Sequence variants of a minibinder against a Bacillales tyrosine-type recombinase/integrase

A phenylalanine on a helix, with an arginine one turn before it and a glutamate directly after, marked the binding site on this tyrosine-type recombinase/integrase from Bacillales. The starting binder had 64 residues and three helices. All structures and effects on binding reported here were computed rather than measured.

Target sequence: MRDMLIVRILFETGIRASELLNLAISDFNIGKKSILVRVSKTRAGENRTVYVTSDTINLFQDYIIEFHSSQTNIDHVFFNLSGKNKGEQMSYWGLQALIKRLNRKAEVDFTAHMFRHTCATQLNDKGISAVSLKNLLGHAHIQTTLQMYVHPSDETIRKHWEQAISHESKE

Starting binder sequence: PPSPSERAFLAFFAGPPRELRRKAIRIYRVAVEELDAEYGDDPGRAGQSVRRSARFLRLMEQYA

This is the structural model for those sequences.
């Protein structure tokens, strides 16, 4: 359950691995389906809001009920579920080991950065502005967002052209 | 049939390069299989999480 929640958050939000590991239970807003990223590599990335699907919120609630109800002094969402380090915050090396294990079983070479790249590409193809994408990914400069090779698909470009040439707009 | 939430999530995957989407689906499949191994027989909330995740996987595989 923990590993699935990690995978879904990384795919849907594109947050950095370090930002994921620092998430607290209080950072999740169930009603708004959002996560507050308080801790980031850059000042521009601090205290930004990212968004998840309803099913990811449901999974988060199930995870908290299953694993946090007996851990009254654990504030961080992701912690070691077994072993001698049980109850300690998941380390960067612990997350790397998880990703390496998933890659081995899936026979792929997926990295933590590729979660962000996938997220950025998808949001850009759905018409998110570069400024909004910069803010969601927590980039200090718009150039960093552009360097992630964020290009609209030909289909997206055609859709935007069709919308611009059309005088029929709907809200 | 997929729910509105499932449709929104699947639309999120429809844009990436085909190779990137295939890798993403393979990673998600492993995560579902591990969840199923742990909670697949659970009749409660944990078992429902497995069934929801497995349904999303089948829908994602149709887009590949």
């Amino acid at each position: 359950m923990r590993d699935m929640l990690i995978v879904r958050i990384l795919f849907e939000t594109g947050i950095r691995a370090s930002e994921l590991l620092n998430l607290a239970i209080s950072d999740f807003n169930i009603g708004k389906k959002s996560i507050l990223v308080r801790v980031s590599k850059t000042r521009a990335g601090e205290n930004r809001t990212v968004y998840v699907t309803s099913d990811t919120i449901n999974l988060f609630q199930d995870y908290i009920i299953e694993f946090h109800s007996s851990q009254t002094n654990i504030d961080h969402v992701f912690f070691n579920l077994s072993g001698k380090n049980k109850g300690e915050q998941m380390s960067y090396w612990g997350l790397q080991a998880l990703i390496k294990r998933l890659n081995r079983k899936a026979e792929v070479d997926f990295t933590a950065h590729m979660f962000r790249h996938t997220c950025a590409t998808q949001l850009n193809d759905k018409g998110i502005s570069a400024v909004s994408l910069k803010n969601l990914l927590g980039h200090a400069h718009i150039q960093t967002t552009l360097q992630m090779y964020v290009h609209p698909s030909d289909e997206t470009i055609r859709k935007h052209w069709e919308q611009a040439i059309s005088h029929e707009s709907k809200e | 049939p997929p729910s509105p939430s499932e449709r929104a999530f699947l639309a999120f995957f429809a844009g990436p390069p085909r190779e990137l989407r295939r890798k993403a689906i393979r990673i998600y499949r492993v995560a579902v299989e591990e969840l199923d191994a742990e909670y697949g027989d659970d009749p409660g909330r944990a078992g429902q999480s497995v069934r929801r995740s497995a349904r999303f996987l089948r829908l994602m595989e149709q887009y590949a």

Each mutant was made from, and compared with, the best design at that point, called the parent. All edits were in the binder.

The first mutant carried Y28F in helix 2, which left predicted binding about the same. Tyrosine had rested against target M4 and R8 and hydrogen-bonded to R8. Phenylalanine gave up that bond but kept both neighbors and added target V7 and F11, so broader nonpolar contact may have offset the missing hydroxyl. The starting design remained the parent.

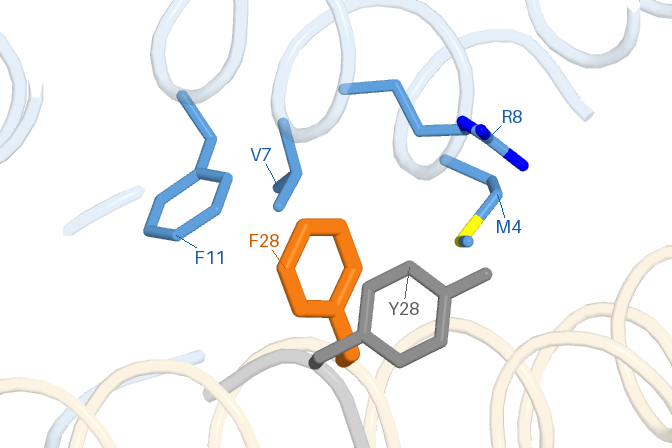
Y28F is shown with target M4, V7, R8 and F11, with the old side chain in gray, the new one in orange and target residues in blue. Throughout, dashed lines are the polar contacts of just the one model drawn; the discussion ignores those that don't recur across predictions.

With K23M and Y39W, both in helix 2, the binder was predicted to bind about as tightly as the parent. Methionine traded lysine's salt bridge to target D109 for packing that extended to target M114. Tryptophan stayed against target E66 and exchanged target M1 for F67. The edits could have been individually neutral or could have cancelled, and neither was kept.

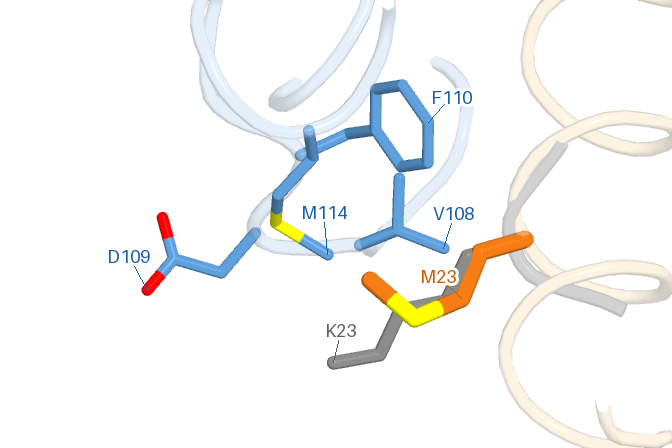
K23M is shown with target V108, D109, F110 and M114.

The helix 2 pair R26S and L35D was evaluated next, and its computed effect was neutral. Arginine had lain against target V108, which the short serine only grazed. Aspartate replaced leucine's packing on target M1 with a hydrogen bond to that residue's backbone and contact with target M4. These changes apparently balanced, and the parent was retained.

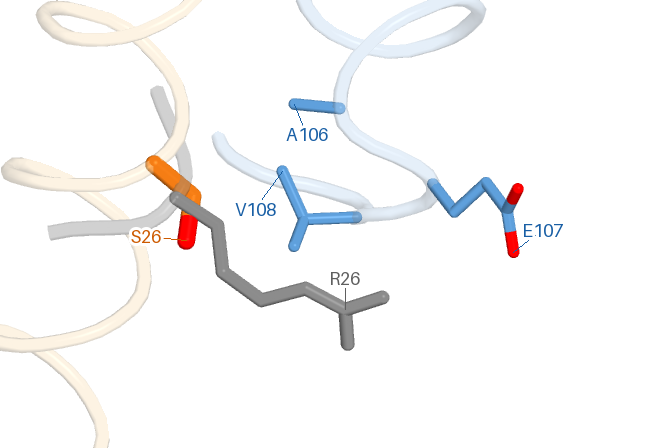
R26S is shown with target A106, E107 and V108.

Relative to the parent, S5D in helix 1 strengthened the predicted association. Serine had hydrogen-bonded to target D55, whereas aspartate bonded to and packed against target S54. A carboxylate is a good acceptor for a serine hydroxyl and is often favored near the start of a helix, where S54 sat, which may explain the gain despite the acidic neighbor. S5D was carried forward.

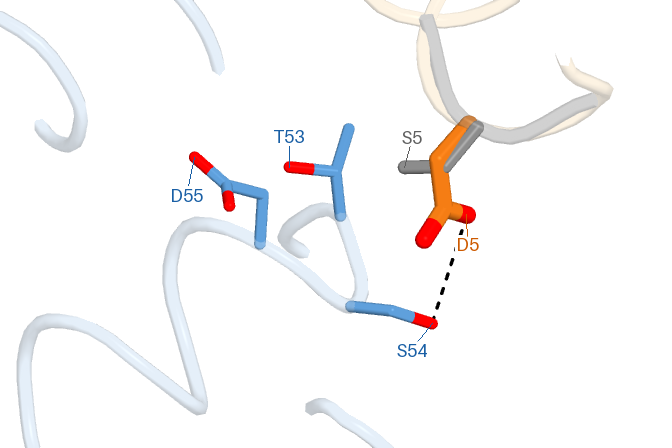
S5D is shown with target T53, S54 and D55.

The mutant combining A8N in helix 1 with I27V in helix 2 had lower predicted affinity than the parent. Isoleucine had fitted among target L102, N103, V108, F110 and F115, but valine, one carbon smaller, retained only L102 and F110. Position 8 went from marginal contact with target T53 to no consistent contact. An underfilled hydrophobic pocket was a plausible cause, although the edits were not separated. Both were dropped.

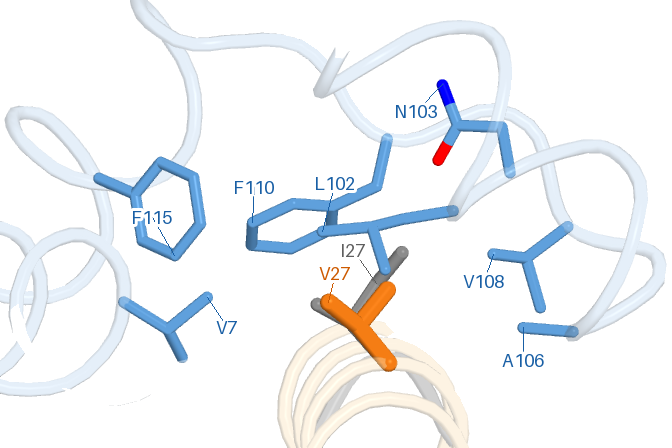
I27V is shown with target V7, L102, N103, A106, V108, F110 and F115.

With F13Y in helix 1, the modelled binder held the target less firmly. The ring stayed against target F11, and the new hydroxyl hydrogen-bonded to target E12. However, binder F9 lost its packing on E12, and binder D5 and L20 lost theirs on target S54 and T118, respectively. The added bond may not have repaid those losses or the cost of taking a hydroxyl out of water. Phenylalanine was retained.

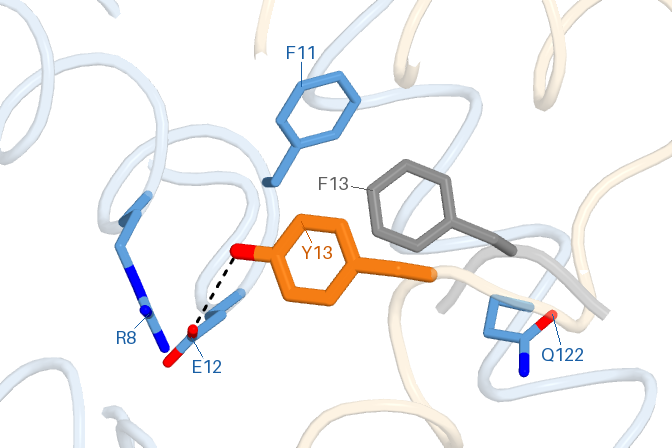
F13Y is shown with target R8, F11, E12 and Q122.

The next edit, A31W in helix 2, greatly impaired predicted binding. Alanine had sat directly against target M4. The mutant could not be placed reliably on the target, so its contacts were unknown, but the surfaces probably approached too closely here to admit an indole ring. The edit was discarded.

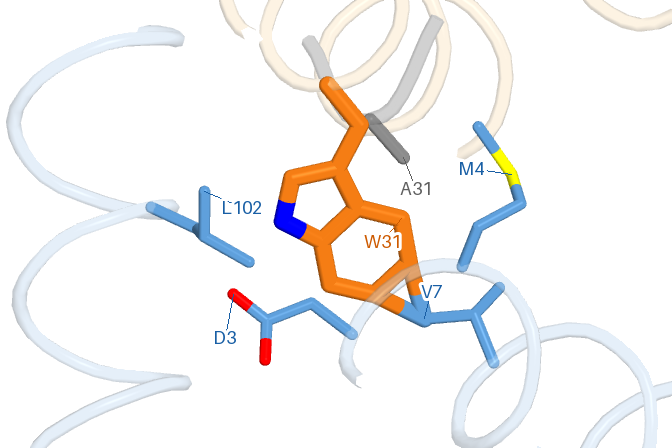
A31W is shown with target D3, M4, V7 and L102.

With Y39K in helix 2, the binder was expected to bind about as tightly as the parent. Tyrosine's packing on target M1 and E66 gave way to a salt bridge with E66, while binder E38 came near that same negative charge. Lost packing and added repulsion may have cancelled the new attraction. The parent was unchanged.

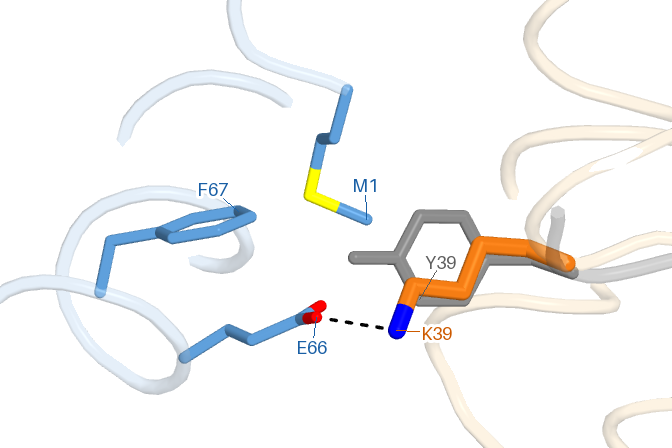
Y39K is shown with target M1, E66 and F67.

A24G in helix 2 and R52N in helix 3 were evaluated together, and the prediction was unfavorable. Alanine had packed against target F11 and F110, which glycine scarcely reached. Arginine had formed salt bridges with target D55 and D62, and asparagine kept only a glancing contact with D55. Either loss could have mattered, as could glycine's tendency to destabilize helices. Neither edit was kept.

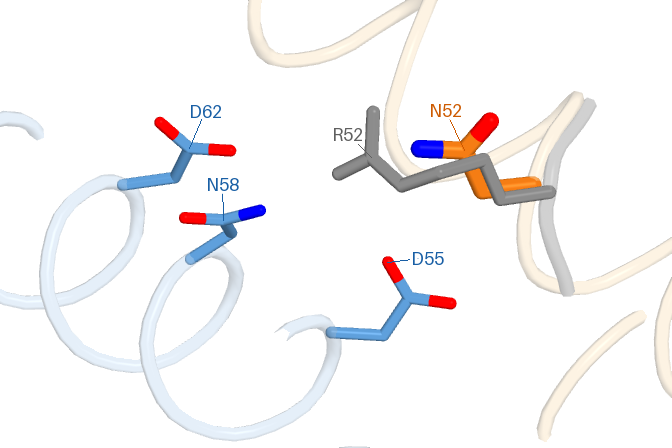
R52N is shown with target D55, N58 and D62.

Compared with the parent, E38I in helix 2 sharply weakened the computed association. Glutamate had only brushed target M1, and the mutant gave no dependable bound arrangement. The contacts did not explain so large an effect. Glutamate stayed in place.

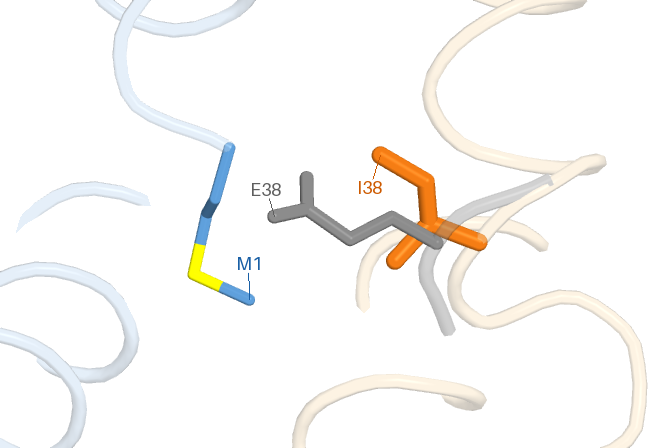
E38I is shown with target M1.

For R52L in helix 3, the predicted affinity was lower than the parent's. Leucine could form neither salt bridge to target D55 and D62 and made only slight contact with D55. Both uncharged replacements at this position had thus removed the same interactions, and this single edit suggested that the acidic patch favored a long, positively charged partner. Arginine was retained.

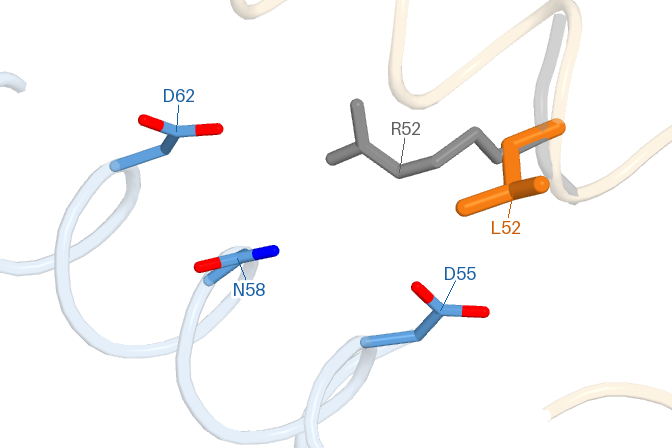
R52L is shown with target D55, N58 and D62.

With P16Y, in the loop between helices 1 and 2, the binder was predicted to hold the target more firmly. Proline had only skimmed target T121, Q122 and D125. Tyrosine lay against target F115, T118, C119 and Q122, and its backbone hydrogen-bonded to Q122. The larger side chain probably helped by covering a partly hydrophobic surface beyond proline's reach. Farther away, binder D5 gained a salt bridge with target K33. P16Y joined S5D in the parent.

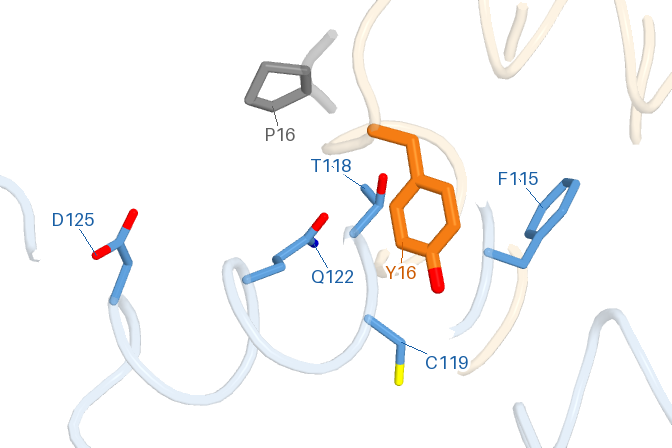
P16Y is shown with target F115, T118, C119, Q122 and D125.

Another mutant paired Y16L in the loop with Y28F in helix 2, and predicted binding improved greatly. Leucine kept contact with target F115 and C119 but not with the more polar T118 and Q122. Phenylalanine preserved the packing on target M4, R8 and F11 without the hydrogen bond to R8. Removing two hydroxyls may have made these surfaces easier to bury, though the contacts did not account for the size of the gain. Y28F alone had been neutral, but in a different parent, so neither edit could be credited separately. Both were carried forward.

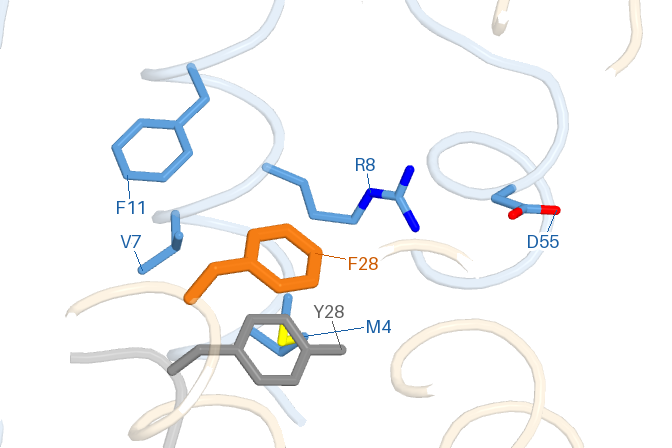
Y28F is shown with target M4, V7, R8, F11 and D55.

With R7G in helix 1 and R26I in helix 2, the binder was predicted to bind far less tightly. Isoleucine still lay against target A106 and V108 but could not reproduce arginine's hydrogen bond to the A106 backbone, and binder V30 lost contact with target L102. Position 7 gave up only a faint contact with target L137. Because R26S had been tolerated in an earlier pair, the loss of R26 was an uncertain explanation. A glycine within helix 1, or the removal of two positive charges, may have contributed. Both edits were dropped.

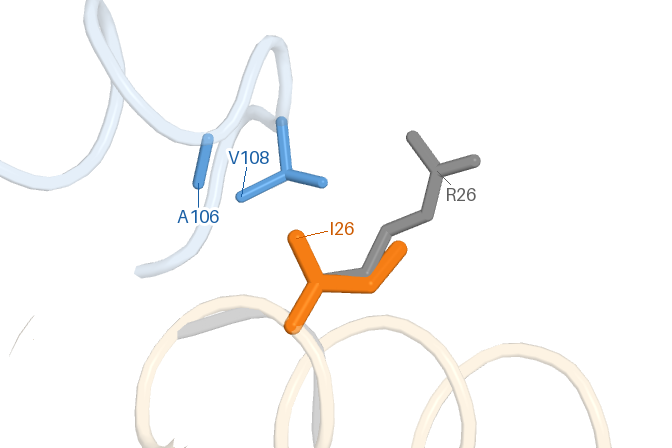
R26I is shown with target A106 and V108, with the old binder superimposed on the new pose.

The combination of A8Y in helix 1 and M60W in helix 3 was computed to be unfavorable. In this parent, alanine sat against target L137 and H141, whereas tyrosine made only marginal contact with L137. Tryptophan, like the methionine before it, rested on target F11. The added bulk reached no new partners and may have fitted poorly at either site. The parent was retained.

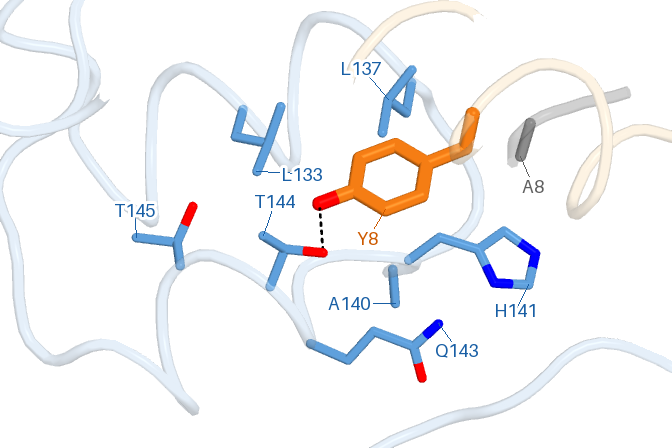
A8Y is shown with nearby target residues, including L133, L137, H141 and T145.

Relative to the parent, E6A in helix 1 together with A24L in helix 2 strengthened the predicted association. Alanine at position 6 gave up most of the contact with target T53 but removed a negative charge from beside target D55. Leucine at position 24 extended the packing from target F11 alone to F11, F110 and F115, although binder L16 lost contact with target F115 and C119. Relief of repulsion and better filling of the aromatic cluster were both plausible contributions. Both edits were kept.

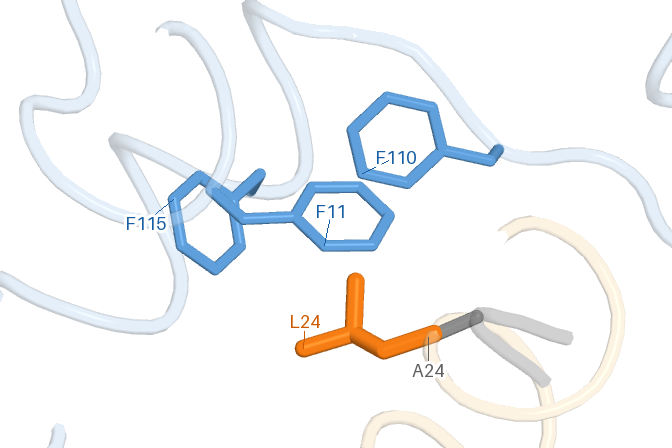
A24L is shown with target F11, F110 and F115.

This last mutant was the best design of the series. It differed from the start by S5D, E6A, P16L, A24L and Y28F, had far better predicted binding, and formed a confidently modelled interface.

Final binder sequence: PPSPDARAFLAFFAGLPRELRRKLIRIFRVAVEELDAEYGDDPGRAGQSVRRSARFLRLMEQYA

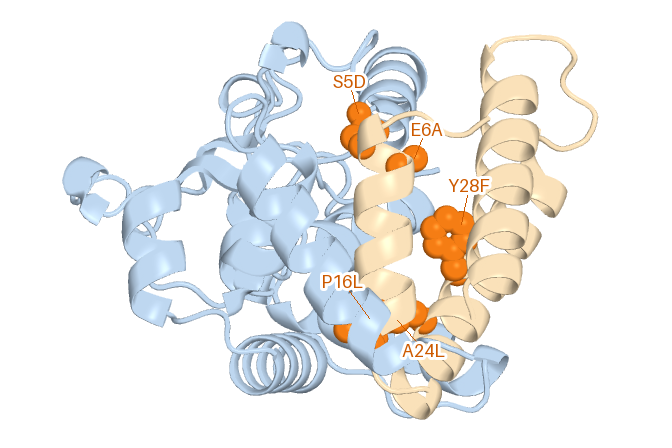
The final complex is shown with the target in pale blue, the binder in pale orange and the side chains that differ from the start as orange spheres.

Overall, the predictions favored a hydrophobic face on binder helix 2. It placed leucine at 24 against target F11, F110 and F115, isoleucine at 27 in the pocket around target L102 and V108, an aromatic ring at 28 against target M4, R8 and F11, and a small alanine at 31 against target M4. Binder F9, F12 and L20 extended this surface. Designs with tyrosine or leucine at 16 fared better than those with proline, although leucine made no steady contact in the final complex.

Around that core, the predictions favored complementary polar groups: aspartate at 5 for target S54 and K33, arginines at 45 and 52 for the acidic helix bearing target D62, and possibly an uncharged residue at 6 beside target D55. Binder K23, R26 and E34 supplied further salt bridges, though some substitutions at 23 and 26 were tolerated, as they were at 39. The single edits argued against bulk at 31, isoleucine at 38, a hydroxyl on the ring at 13 and loss of the positive charge at 52. Less certainly, the paired edits argued against glycine within the helices, a smaller side chain at 27, isoleucine at 26 and large aromatic residues at 8 and 60.